# A nanobody on the helical face of a GIY-YIG protein

The surface we are looking at is mostly helical, with a short stretch of strand and some loop alongside. It offers leucines, alanines and an isoleucine for a binder to lean against, mixed with glutamines, a glutamate, an arginine and a histidine. It belongs to a GIY-YIG domain-containing protein from Pseudomonadota, and our binder is a nanobody.

Here is the target, possibly one domain of the full protein: MPADRTWWLYLIECRGGGIYTGIALDVEKRYQQHVTGKGARYTRMNPPVRLLARRAYPDHRSAAQAERQIKQLAPLEKRQLAIALHNHG

And here is the starting nanobody: EVQLVESGGGLVQPGGSLRLSCAASGFTLRIYTMSWVRQAPGKGLEWIGRIDLGGNTDYNPSLKSLVTISRDNSKNTLYLQMNSLRAEDTATYYCARALIGDREPDYWGQGTTVTVSS

Here is the predicted structure of the unmutated complex.
């Protein structure tokens, strides 16, 4: 099995202005799951508006660590980060 | 415009302590990985340490007991506390920012010079 599967961190703007943070191997597939209500409770209650940003990580551990750090941010800080990641993408 | 401005450098006696500041403007310091790096005269860059978005720090093992990195998000400012300074700590000290997960900084400050001399 491949040892170096790329994991992606992604940020979704949701109705109501909140930012959902997640990680996935296939961001497009995961985003569509959120759009169709098959993703997470948060994105079912606050439907996705757009995918704001994505960023590659070399493995699951590094993506999960980034996700954990981002989830500690205040809402305004999450939006600022999404903008910064989008501009670099 | 993005700026990182280091300050607090100067002349200090061996065994002394010094706190450097790195004032950030044009961006929110909290959302980047911030690091300190130094360059002694005629030498290459030496990584000192970093602080991640959650406030966790990681240091160069050879400097770990002598330095502490912290930040004050309300002032958008990064700090480097240095103790038990020696002549070999004479260097220009830079702060730098990187996007979460990146190895390479995308912006550097101009540096502040610390001279440790009797």
């Amino acid at each position: 099995m491949p040892a170096d599967r790329t994991w992606w961190l992604y940020l979704i703007e949701c109705r109501g202005g909140g930012i959902y943070t997640g990680i996935a191997l296939d961001v497009e597939k995961r985003y569509q799951q959120h759009v169709t209500g098959k993703g997470a409770r948060y994105t079912r209650m606050n439907p996705p508006v757009r995918l704001l940003a994505r960023r590659a990580y070399p493995d699951h551990r590094s993506a999960a660590q980034a996700e954990r750090q981002i989830k500690q941010l205040a809402p305004l800080e999450k939006r600022q980060l999404a903008i910064a990641l989008h501009n670099h993408g | 415009e993005v700026q990182l401005v280091e300050s607090g450098g100067g002349l200090v006696q061996p065994g002394g302590s010094l706190r450097l500041s790195c004032a950030a403007s044009g961006f929110t310091l909290r959302i980047y990985t911030m690091s300190w790096v130094r360059q002694a005269p005629g030498k290459g860059l030496e990584w000192i340490g970093r602080i991640d978005l959650g406030g966790n720090t990681d240091y160069n093992p050879s400097l770990k007991s002598l330095v502490t990195i912290s930040r004050d998000n309300s002032k958008n400012t990064l700090y480097l506390q240095m103790n038990s300074l020696r002549a070999e700590d004479t260097a220009t000290y830079y702060c730098a920012r990187a996007l979460i997960g990146d190895r390479e900084p995308d912006y550097w400050g101009q540096g502040t010079t610390v001279t440790v001399s009797s």

Residues are numbered sequentially along each chain, without an antibody numbering scheme. Every structure and every change in binding that follows is computed, not measured.

## The flanks of the site

We begin with R30W and D106M. This mutant is predicted to be a far worse binder than the starting design. The binder's Arg30 normally forms a salt bridge with target Glu77, hydrogen-bonds to the backbone of Gln72 and rests against Leu73. On the other flank, binder Asp106 hydrogen-bonds to target His88. Both replacements remove a charge, which may explain the loss, but the mutant has no reliable placement and we cannot divide the blame.

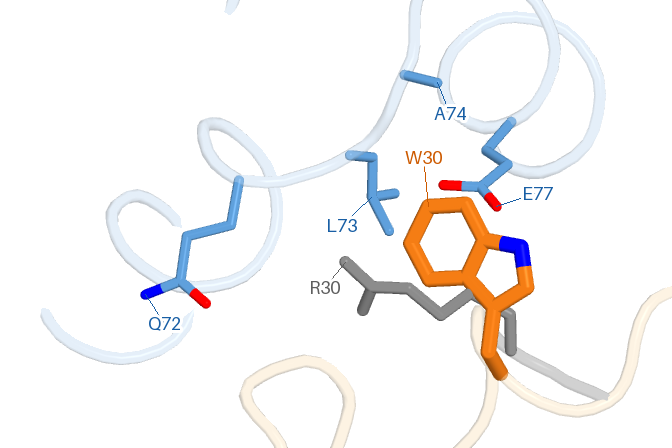
R30W laid onto the earlier design's pose near target Gln72, Leu73 and Glu77, with the old side chain gray, the new one orange and the target's residues blue. In every panel, a dashed line is a polar contact in that particular model; only those that persist from model to model count as bonds in the text.

For the binder carrying R30A and G54H, the modelled association is strongly disfavored relative to the start. Alanine cannot make the salt bridge to target Glu77, and histidine adds bulk in CDR2, where Gly54 only grazes target Gln69 and Gln72. Either could be responsible, since the complex is too uncertain to read.

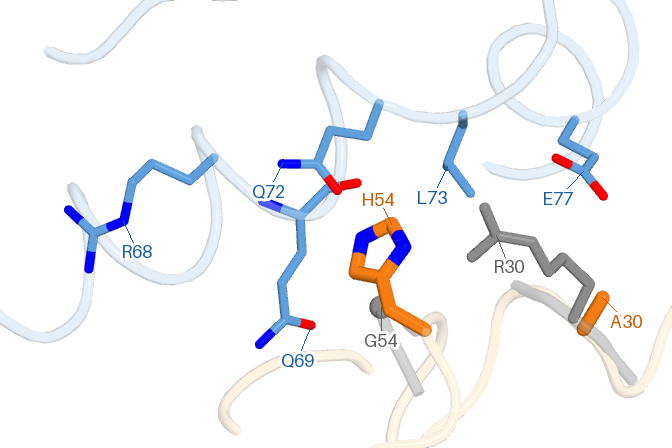
G54H and R30A, with target Arg68, Gln69, Gln72, Leu73 and Glu77.

The binder bearing I31R, Y32A and D52S is expected to stick far less well than the start. Originally, its Ile31 lies against target Glu77, Gln80 and Leu81, its Tyr32 brushes Ala84, and its Asp52 leans on Gln69. No dependable pose emerges. A long, charged arginine may suit the isoleucine's place poorly, but it is not tested alone.

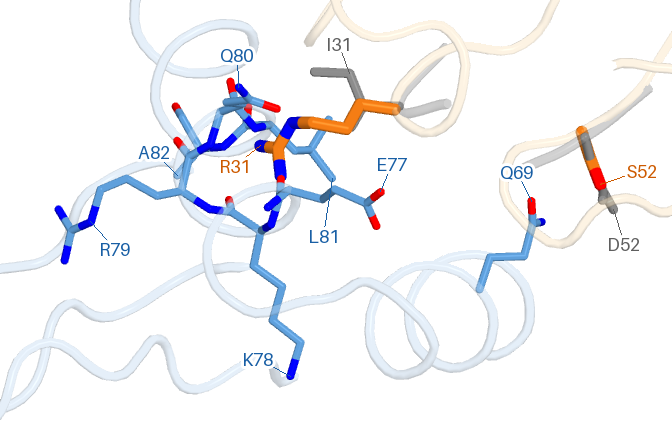
I31R and D52S laid onto the earlier design's pose, near target Gln69, Glu77, Gln80 and Leu81.

## The strand edge and the neighboring helices

Now take D102I, in CDR3. Predicted engagement with the target remains about steady. The aspartate's salt bridge to target Arg55 gives way to nonpolar contact with Tyr57 and Pro58. Nearby, binder Leu99 and Ile100 reach target Leu85 and Leu81 respectively, while binder Arg30 loses its hydrogen bond and packing. The gains and losses seem to cancel, and we keep the starting design.

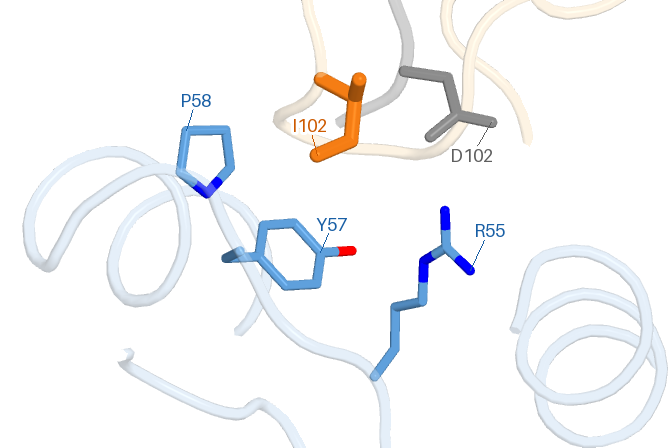
D102I beside target Arg55, Tyr57 and Pro58.

With Y32F installed in CDR1, the nanobody is predicted to be an inferior binder. Without its hydroxyl, the ring settles against target Ala84, which tyrosine only skims. Other binder residues gain packing against target Leu73, Leu85 and His88, while binder Arg30 loosens as it does in the previous mutant. These contacts do not clearly explain the decline.

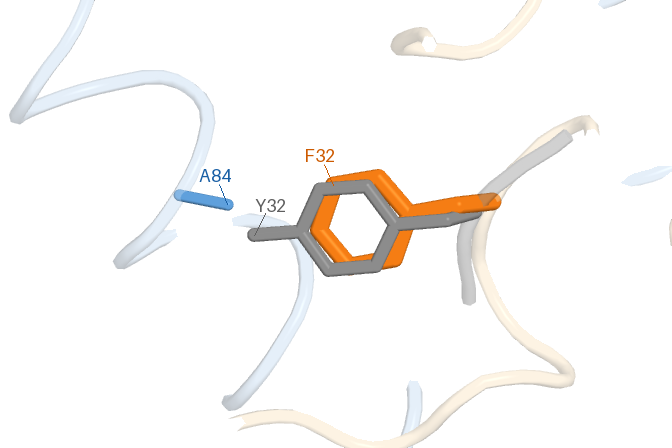
Y32F beside target Ala84.

Next come L53I and D102I together, and this mutant is computed to be a better binder than the start. In CDR2, Ile53 keeps leucine's backbone hydrogen bond to target Gln69 and its contact with Leu73, and now also presses against Gln69. Binder Ile102 again trades the salt bridge for target Tyr57 and Pro58. There are costs: binder Thr28 loses its hydrogen bond to target Gln80, and binder Arg30 lets go of Gln72 and Leu73.

Since D102I alone is about neutral, the gain points to L53I, at least in this pairing, perhaps because a side chain that branches nearer the backbone fits better. Both mutations are carried forward in the best design so far.

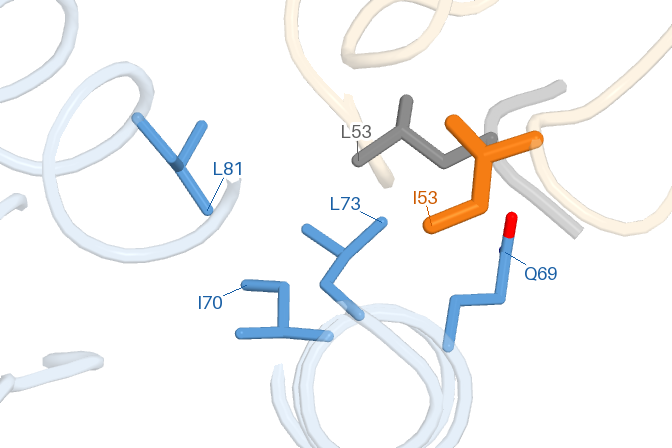
L53I among target Gln69, Ile70, Leu73 and Leu81.

## The middle of the helical face

On that background, I31Y leaves the predicted association strongly disfavored. Binder Ile31 here touches target Gln80 and Leu81. Tyrosine keeps those, adds Leu73 and Glu77, and hydrogen-bonds to Gln80. So the contacts alone would mislead us; the large ring may simply be hard to accommodate.

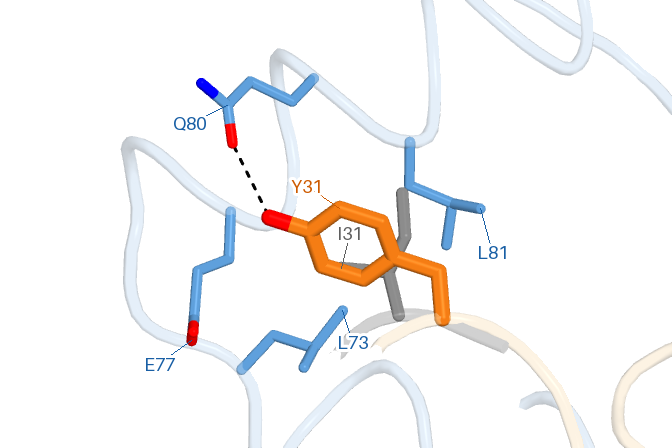
I31Y with target Leu73, Glu77, Gln80 and Leu81.

The binder bearing G101L is expected to hold the target much more weakly than the best design so far. Gly101, in CDR3, passes lightly over target Tyr57, Ser62 and Ala66. The mutant cannot be placed with confidence, but there may be no room for leucine, or the loop may need glycine's backbone freedom.

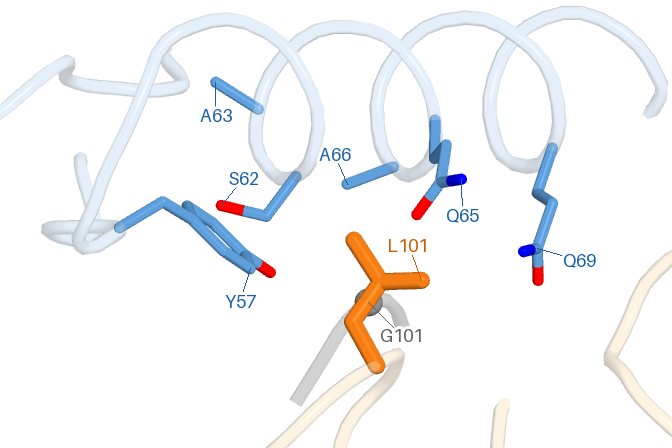
G101L with target Tyr57, Ser62, Gln65 and Ala66.

One residue earlier, with I100F, modelled engagement intensifies. The ring covers target Ala66, Gln69 and Ile70, as isoleucine does, but gives up Leu81 and the backbone hydrogen bond to Tyr57. Elsewhere, binder Thr28 regains its bond to target Gln80, and binder Arg30 and Ile31 take over from Ile53 against target Leu73. Binder Ile102 leaves target Tyr57 and Pro58. The benefit may come from this wider resettling, and I100F is carried forward.

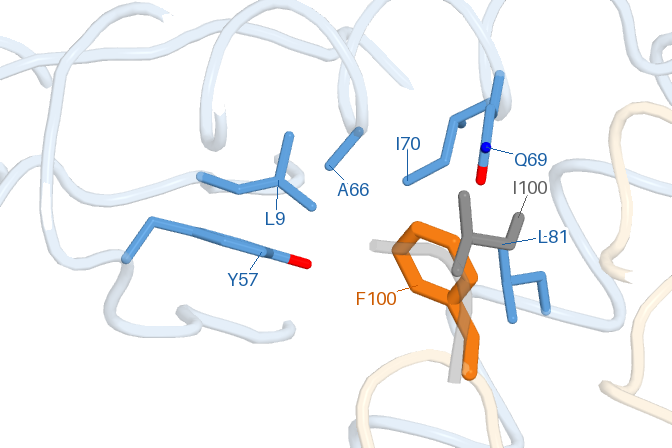
I100F among target Tyr57, Ala66, Gln69, Ile70 and Leu81.

With D52S and I53Y installed, the prediction is for a far inferior binder. In the best design so far, Asp52 hydrogen-bonds to target Gln69, and Ile53 fits against target Gln69 and Ile70. Serine may be too short, or tyrosine too large, though we have no trustworthy structure to tell us.

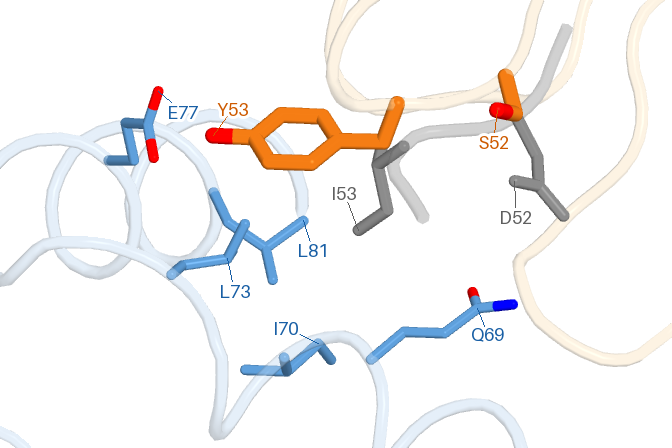
I53Y and D52S near target Gln69, Ile70 and Leu73.

## CDR3 and its neighbors

The mutant with L99I and I102M is predicted to be a much worse binder than the best design so far. Binder Leu99 spans target Ala84, Leu85 and His88, whereas isoleucine reaches only His88. At binder position 102, the contact moves from target His88 to Arg55. Reduced coverage of the helix is a plausible cause, although methionine may contribute.

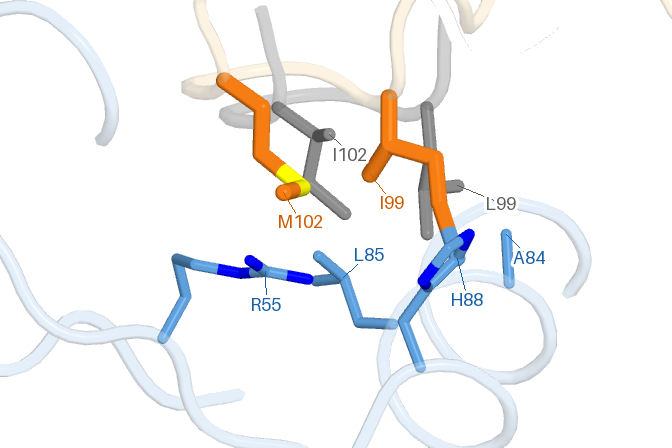
L99I and I102M with target Arg55, Ala84, Leu85 and His88.

For the binder carrying I53L, F100S and R103P, computed association is heavily disfavored. This undoes the earlier CDR2 change, removes the ring lying over target Ala66, Gln69 and Ile70, and replaces an arginine that has no lasting target contact. Proline could distort CDR3, but the placement is uncertain and the causes cannot be separated.

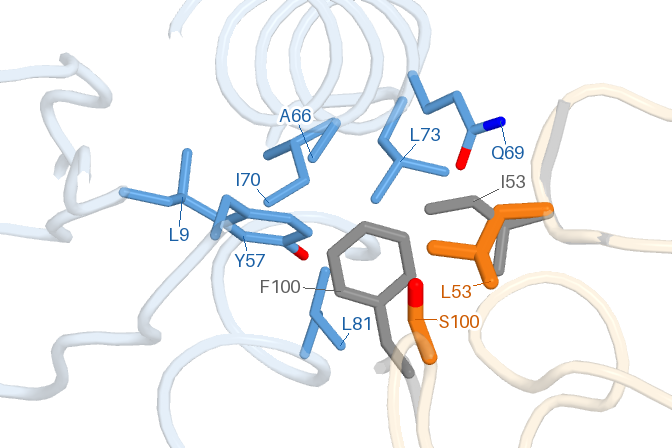
F100S and I53L laid onto the earlier design's pose, near target Ala66, Gln69, Ile70 and Leu73.

The binder bearing Y32F, L99F and F100S is expected to stick better than the best design so far. Its Phe99 keeps leucine's contacts with target Ala84, Leu85 and His88 and extends to Arg55 and Leu81. Its Ser100 gives up the ring's packing against target Gln69 and Ile70 but still touches Ala66, hydrogen-bonds to Gln69 and restores the backbone bond to Tyr57. Its Phe32 sits closer against target Ala84 than tyrosine does. Binder Asp52, Ile53 and Ile102 gain packing against target Gln69, Leu73 and Tyr57 respectively, while binder Arg30 slips off Leu73.

All three mutations are carried forward. Notice that Y32F and F100S both appear in earlier mutants that fare worse. Perhaps a large residue at 99 and a small one at 100 complement each other, but no single mutation can claim the gain.

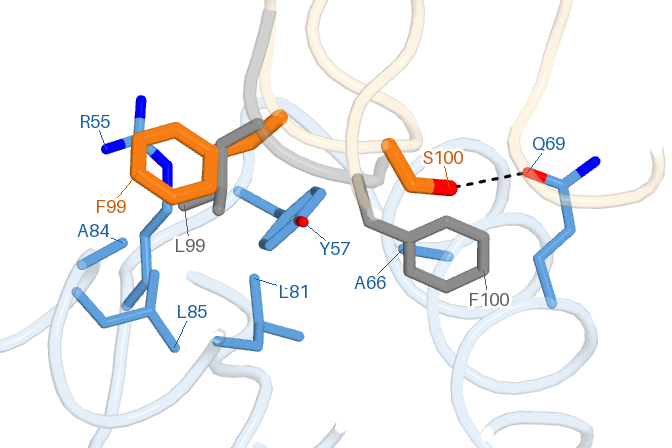
L99F and F100S, with the old binder laid onto the new pose, among target Arg55, Tyr57, Ala66, Gln69, Leu81, Ala84 and Leu85.

## Along the C-terminal helix

With D106T, predicted engagement fades sharply. The binder's Asp106 both hydrogen-bonds to target His88 and rests against it, whereas threonine only skims Arg55 and Gly89. Binder Arg97, Phe99 and Tyr107 pick up contacts with target Gly89, and binder Ile102 loses Pro58. The new contacts apparently cannot replace the pairing of carboxylate and histidine.

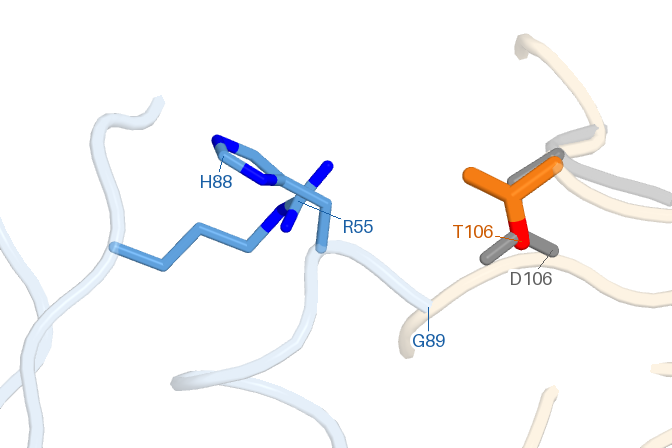
D106T near target Arg55, His88 and Gly89.

With I31F installed, we have a far inferior binder in the prediction. Its Ile31 nestles among target Leu73, Glu77, Gln80 and Leu81, and the phenylalanine version finds no convincing pose. Together with I31Y, this suggests that the spot suits a compact aliphatic side chain better than a ring.

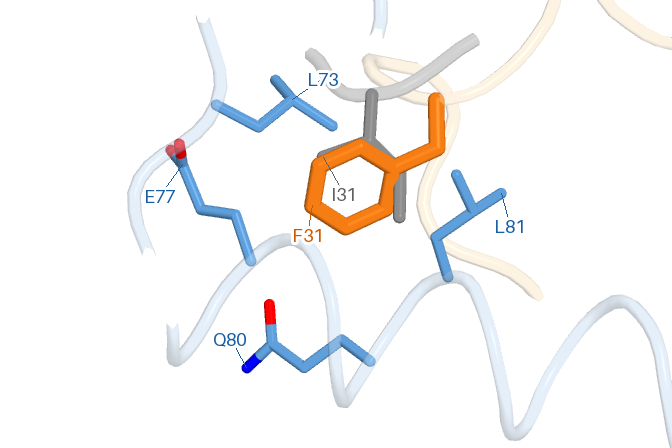
I31F with target Leu73, Glu77, Gln80 and Leu81.

The F32L mutant is computed to be a much worse binder than the best design so far. Leucine loses the ring's contact with target Ala84 and only brushes Leu81, while binder Ile102 comes away from target Pro58. Being nonpolar seems insufficient here; the ring's reach and flat shape probably matter.

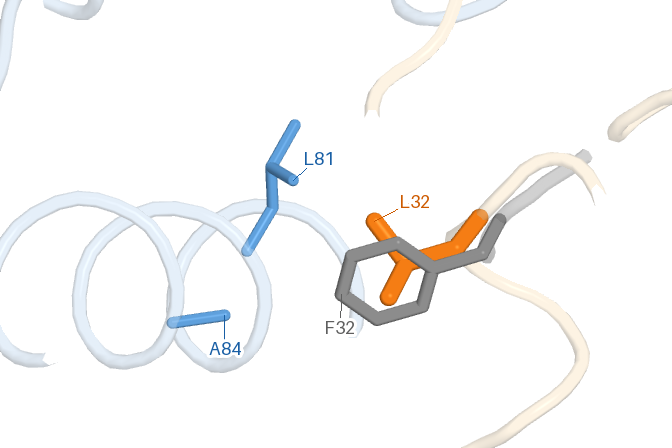
F32L beside target Leu81 and Ala84.

## The interface as a whole

The best design overall carries Y32F, L53I, L99F, I100S and D102I relative to the start. It is predicted to bind far better than the starting nanobody, and its interface is modelled with confidence.

Here is its sequence: EVQLVESGGGLVQPGGSLRLSCAASGFTLRIFTMSWVRQAPGKGLEWIGRIDIGGNTDYNPSLKSLVTISRDNSKNTLYLQMNSLRAEDTATYYCARAFSGIREPDYWGQGTTVTVSS

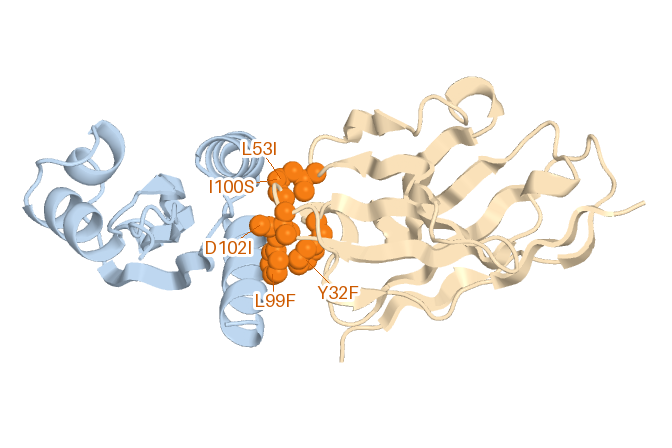
The whole final complex, with the target pale blue, the binder pale orange and the side chains that differ from the start as orange spheres.

So what does this target want? Along its C-terminal helix, the predictions favor shape-matched nonpolar residues on the binder: a compact Ile31 against target Leu81 and its neighbors, Phe32 over Ala84, and a broad Phe99 stretching from Arg55 to His88. Beside that ring they favor a small, polar Ser100 bonding to target Tyr57 and Gln69, followed by glycine at 101. Binder Ile53 covers target Gln69 and Leu73, and binder Ile102 covers Tyr57 and Pro58.

Around this core, the favored design keeps its polar pairs, binder first: Thr28 with Gln80, Arg30 with Glu77, Asp52 with Gln69, and Asp106 with His88. Of these, only Asp106 is tested by a lone mutation.

The predictions disfavor aromatic rings at binder position 31, leucine at 32 or 101, and threonine at 106. They also support keeping Phe32, Phe99 and Ser100 as a set, because their predicted benefit is seen only together.